User: The target is a bacterial SCP orthologue domain-containing protein: MPARLKVLTAAELESADTKARVKHYLAVLETRAPGKSVEVRVPPFAAVQAIPGVRHTRGTPPAVVETDAETWLAVATGRTTWAEAVDSGKVAASGERTDLTPYLPLTEGTAP

The starting nanobody, numbered sequentially, is: QVQLQESGGGLVQAGGSLRLSCAASGRNFRSYDMGWYRQAPGKEREFVATISLIGGTYYADSVKGRFTISRDNAKNTVYLQMNSLKPEDTAVYYCAAMSPYYDDYTTSKEFDFYWGQGTQVTVSS

All structures and binding effects here are computed by a prediction model, not measured. In the first round, what do the binder substitutions S108P and F111V do?

Reply: Predicted affinity is much lower. In the starting CDR3, S108 hydrogen-bonds to target L5 and E30, while F111 lies along target P43 to A47. Proline cannot donate hydrogen bonds and valine is smaller, but the variant cannot be placed reliably, so the cause is uncertain.

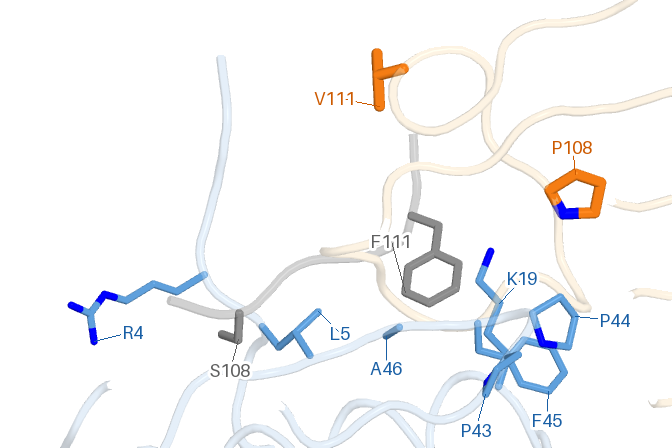
S108P and F111V overlaid on the earlier pose near target L5 and F45, with old side chains gray, new ones orange and target residues blue. In every panel, a dashed line is a polar contact in that particular model; the discussion ignores those that don't recur across predictions.

User: What about K109F?

Reply: It is predicted to strengthen binding and becomes the running best. The lysine makes a backbone hydrogen bond with target A47; phenylalanine instead rests against target P2, A3 and R4. This N-terminal stretch seems to suit a flat ring.

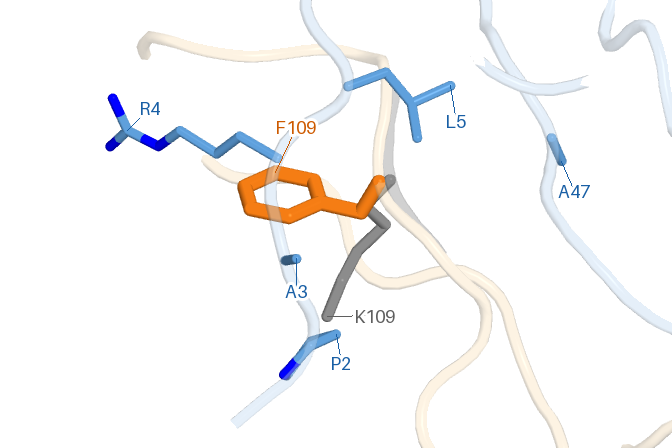
K109F beside target P2, A3 and R4.

User: And L53K with G56R, in CDR2?

Reply: Predicted affinity is higher, so both carry forward. K53 keeps leucine's contact with target R41, despite their like charges, and adds a salt bridge to target E39. Where glycine only grazes the target, R56 reaches its G89 and K90 backbone and A92. Either substitution could be responsible.

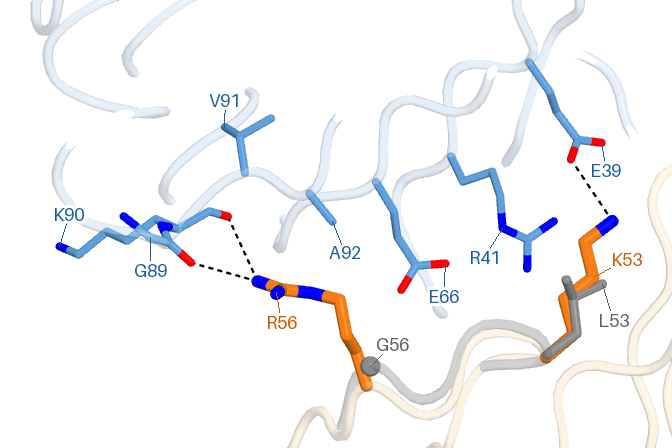
L53K and G56R with target E39, R41 and K90.

User: How do D33Q and E110Y fare?

Reply: They are predicted to destabilize the complex greatly. No dependable pose emerges, but both remove a charge from a salt bridge: binder D33 pairs with target R41, and binder E110 with target K23.

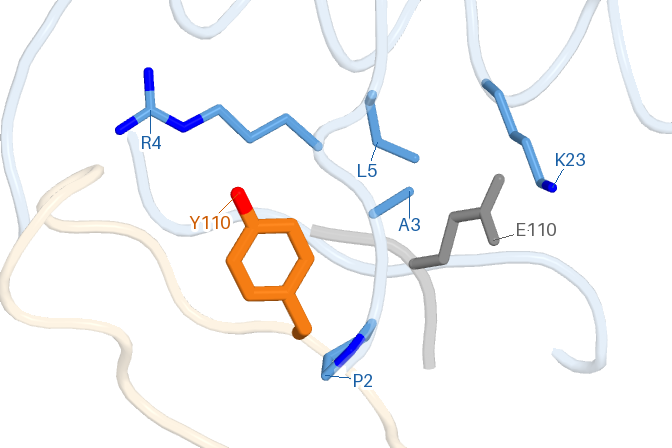
E110Y overlaid on the earlier pose near target A3, L5 and K23.

User: What happens with S108F and E110V?

Reply: The pair is predicted to weaken binding. F108 touches target V48 but loses serine's hydrogen bonds to target L5 and E30. V110 hardly reaches the target and cannot pair with its K23. These polar losses plausibly outweigh the added hydrophobic surface.

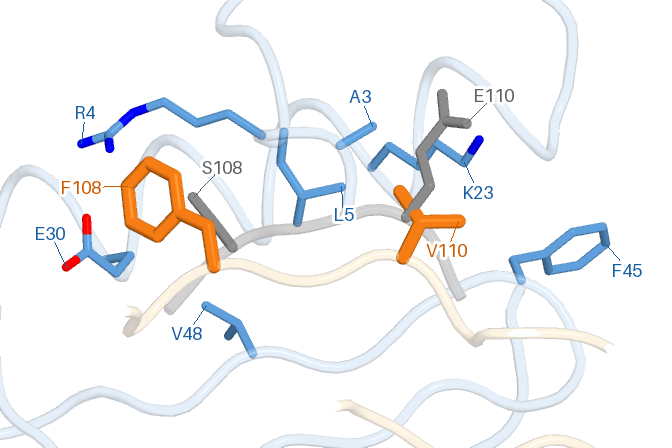
S108F and E110V among target L5, K23, E30 and V48.

User: And K53E alone?

Reply: Predicted affinity is far lower. The side chain still lies against target R41, but the salt bridge to target E39 gives way to two neighboring negative charges, which probably repel.

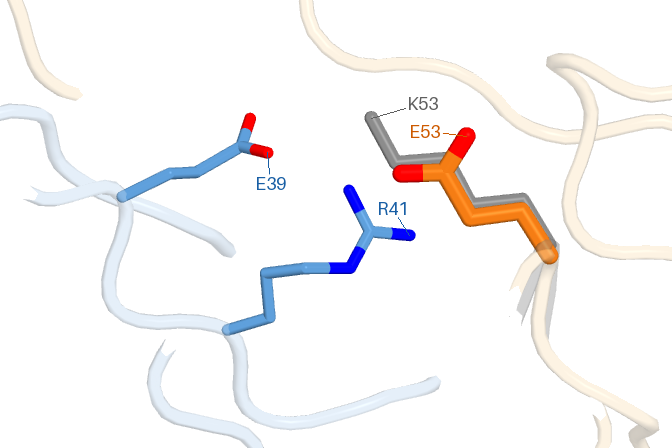
K53E beside target E39 and R41.

User: What do I54R and Y102E do?

Reply: They are predicted to weaken binding sharply. Binder position 54 shifts from target E66 to V64. Binder Y102 hydrogen-bonds to target E39 and covers V48 and Q49, whereas glutamate finds no lasting partner, perhaps because E39 repels it.

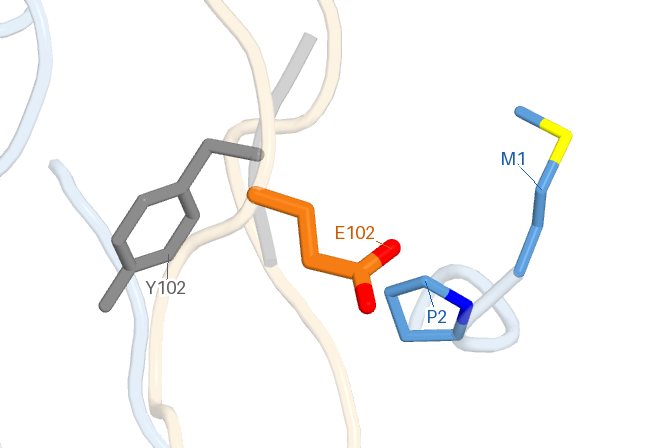
Y102E with target M1 and P2, the old binder overlaid on the new pose.

User: How about D33N with R56D?

Reply: Predicted affinity is much lower, with no trustworthy structure to explain it. Asparagine lacks the charge that pairs with target R41, and aspartate cannot replace arginine as a hydrogen-bond donor to the target backbone. Either might matter.

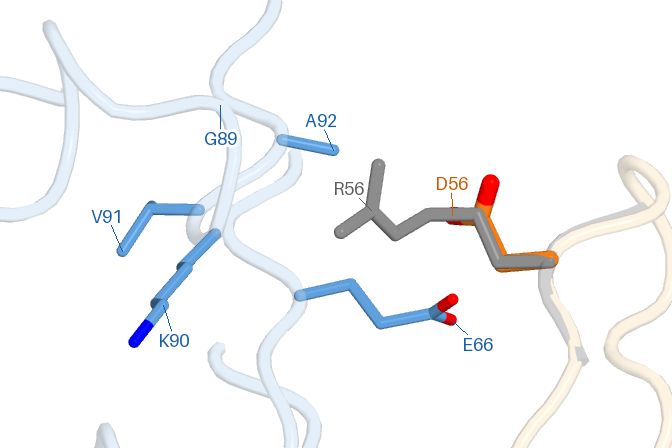
R56D overlaid on the earlier pose near target G89, K90 and A92.

User: What does M98A do?

Reply: Predicted affinity is essentially unchanged, and the running best keeps M98. Methionine only brushes target P44 and alanine makes no consistent contact, suggesting that this side chain contributes little.

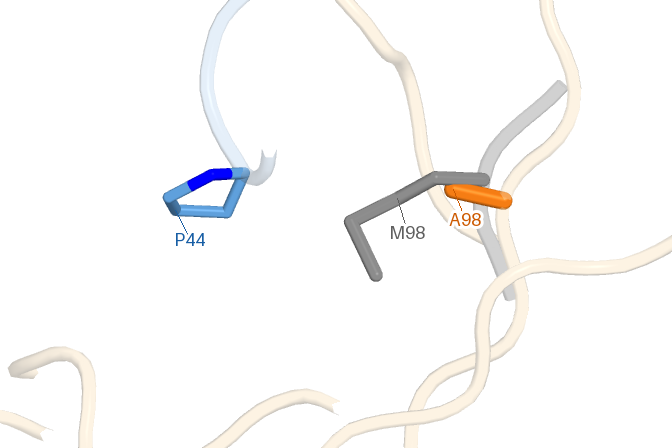
M98A beside target P44.

User: And a round with S52F and T107Y?

Reply: This is predicted to destabilize the complex severely. Binder S52 hydrogen-bonds to target E66, and binder T107 to target E30 and Q49. Bulky rings may not fit these polar sites, though the variant's placement is too uncertain to tell.

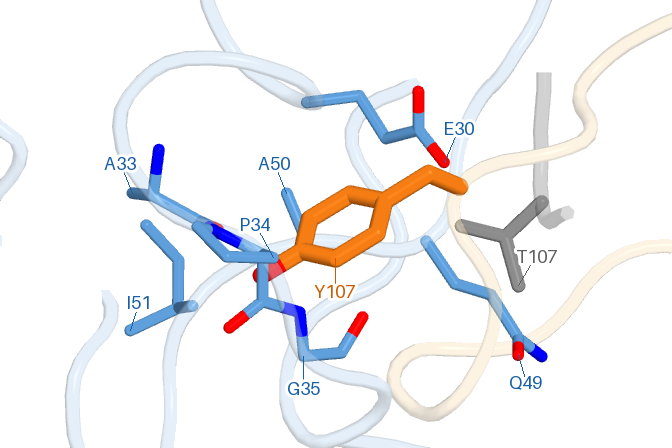
T107Y overlaid on the earlier pose near target E30 and Q49.

User: What about R56M with Y102A?

Reply: Predicted affinity is far lower. Methionine touches target E66 and A92 but loses arginine's hydrogen bonds. Alanine gives up tyrosine's hold on target E39, V48 and Q49. The two costs cannot be separated.

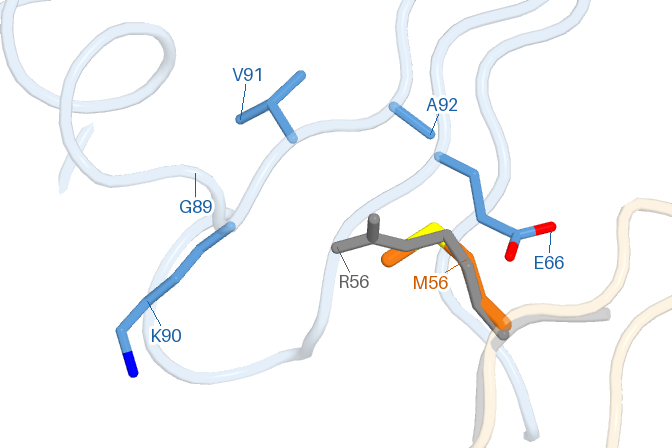
R56M near target E66, K90 and A92.

User: And R56Y with D103G?

Reply: Together they are predicted to weaken binding greatly, leaving no reliable pose. Tyrosine may miss arginine's backbone partners. Binder D103 scarcely meets target K36, but glycine could loosen CDR3.

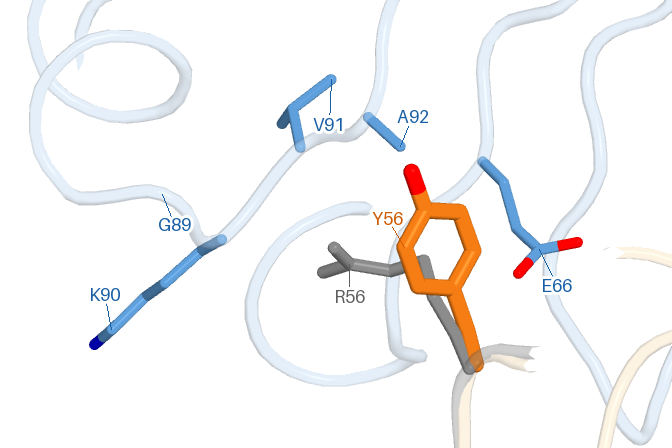
R56Y overlaid on the earlier pose near target G89, K90 and A92.

User: How do F109Y and D112E fare?

Reply: They are predicted to stabilize the complex, and both join the running best. Position 109 still rests on target P2 and R4, and position 112 on P2. Binder T106 gains a hydrogen bond to target E30 while binder T107 loses one, so the contacts do not clearly explain the gain.

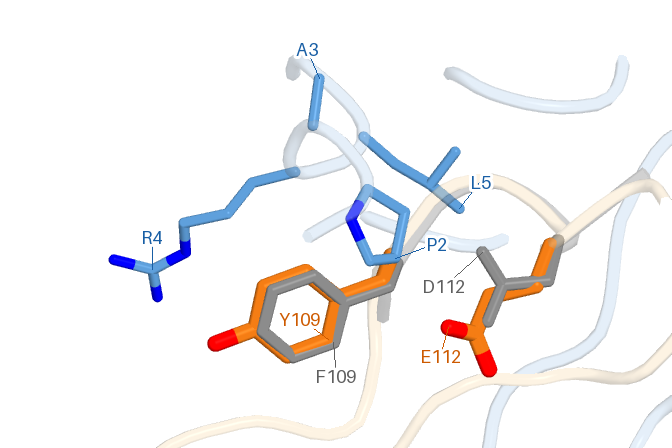
F109Y and D112E beside target P2 and R4.

User: What does F111V do alone?

Reply: Predicted affinity is lower. Phenylalanine spans target P44, F45, A46 and A47, while valine reaches only A46. This largely nonpolar patch apparently rewards a broad side chain.

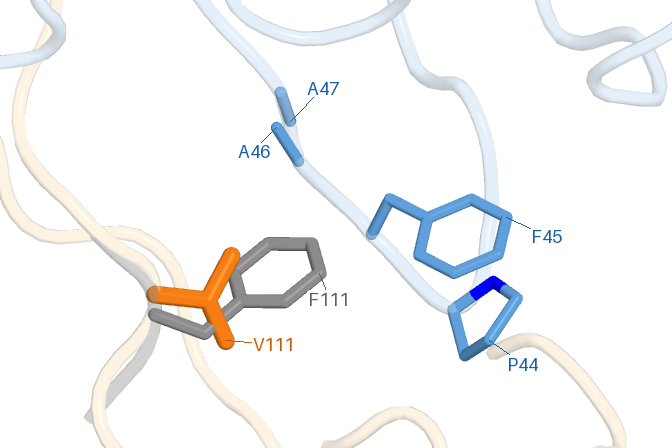
F111V against target P44 to A47.

User: And Y101E?

Reply: It is predicted to weaken binding. Tyrosine lies against target M1 and P2, and glutamate keeps only P2. A charged group is probably a poorer match for these nonpolar side chains.

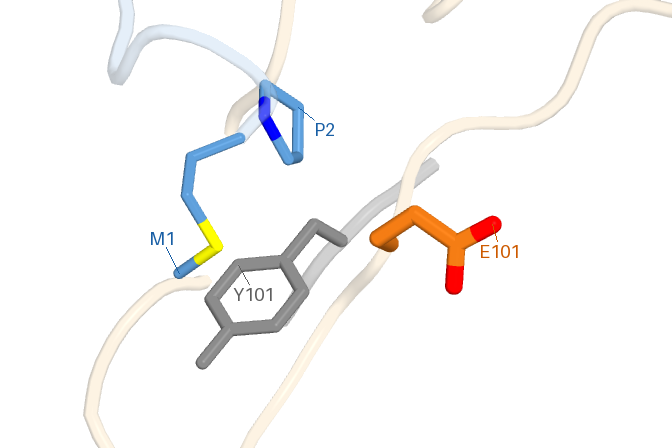
Y101E beside target M1 and P2.

User: What happens with T107D?

Reply: Predicted affinity is much lower. Threonine's hydrogen bonds to target E30 and Q49 disappear, as does the backbone bond between binder S108 and target L5. Aspartate gains a salt bridge to target K36 but sits close to E30, where repulsion likely helps outweigh that gain.

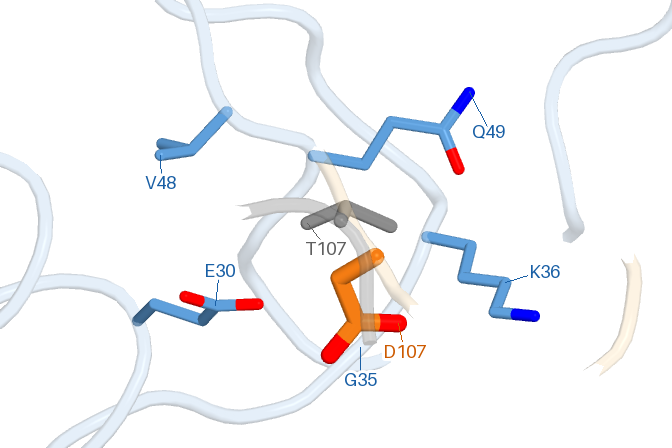
T107D among target E30, K36 and Q49.

User: How about R56M with E112D?

Reply: The pair is predicted to destabilize the complex. Methionine loses the hydrogen bond to the target's K90 backbone, while either acid at 112 touches target P2. That points toward position 56 without isolating it.

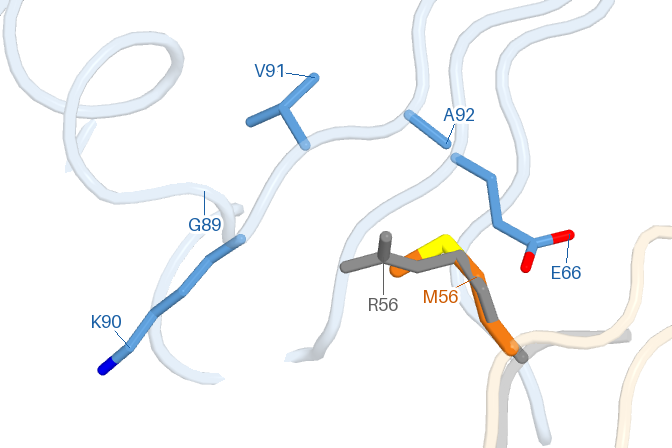
R56M with target E66, K90 and A92.

User: And D33S with Y101W?

Reply: Predicted affinity is far lower, and the binding geometry is unresolved. Serine cannot form the salt bridge to target R41, and tryptophan may fit differently against target M1 and P2.

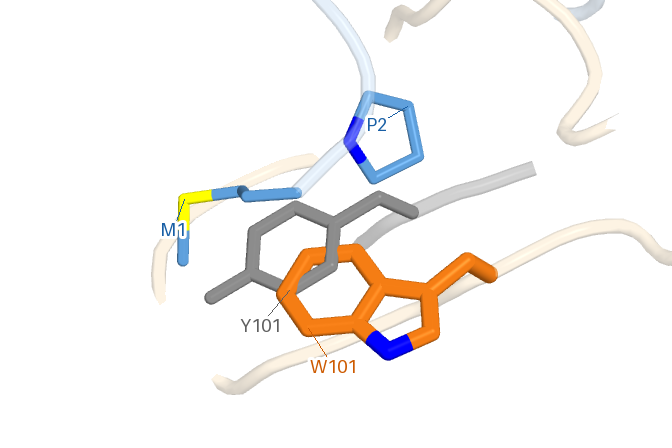
Y101W near target M1 and P2.

User: Which design is best overall?

Reply: It carries L53K, G56R, K109Y and D112E, and its predicted affinity is much higher than the starting design's, with a confidently modelled interface: QVQLQESGGGLVQAGGSLRLSCAASGRNFRSYDMGWYRQAPGKEREFVATISKIGRTYYADSVKGRFTISRDNAKNTVYLQMNSLKPEDTAVYYCAAMSPYYDDYTTSYEFEFYWGQGTQVTVSS

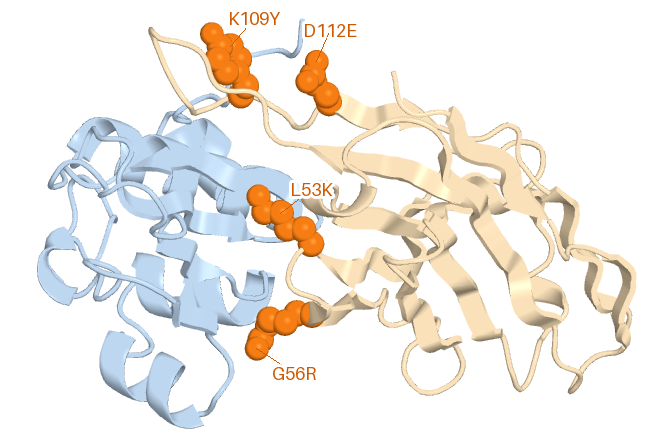
The whole final complex, with the target pale blue, the binder pale orange and side chains that differ from the start as orange spheres.

User: What does this target want from a binder?

Reply: The predictions favor aromatic side chains in CDR3: at 101 and 109 against the target's N-terminus, and at 111 across target P44 to A47. They also favor lysine at 53, facing target E39, and threonine at 107, beside target E30 and Q49.

Evidence from paired substitutions is less direct. It supports keeping binder D33 and E110 for salt bridges to target R41 and K23, and binder R56 for the target backbone around K90. It likewise supports binder Y102 against target E39, and small polar residues at binder 52 and 108.

Avoid acids at binder 53 and 107, where each has a basic target neighbor but also an acidic one. Shrinking 111 or placing an acid at 101 is also predicted to weaken binding, as is every tested pair that removes D33.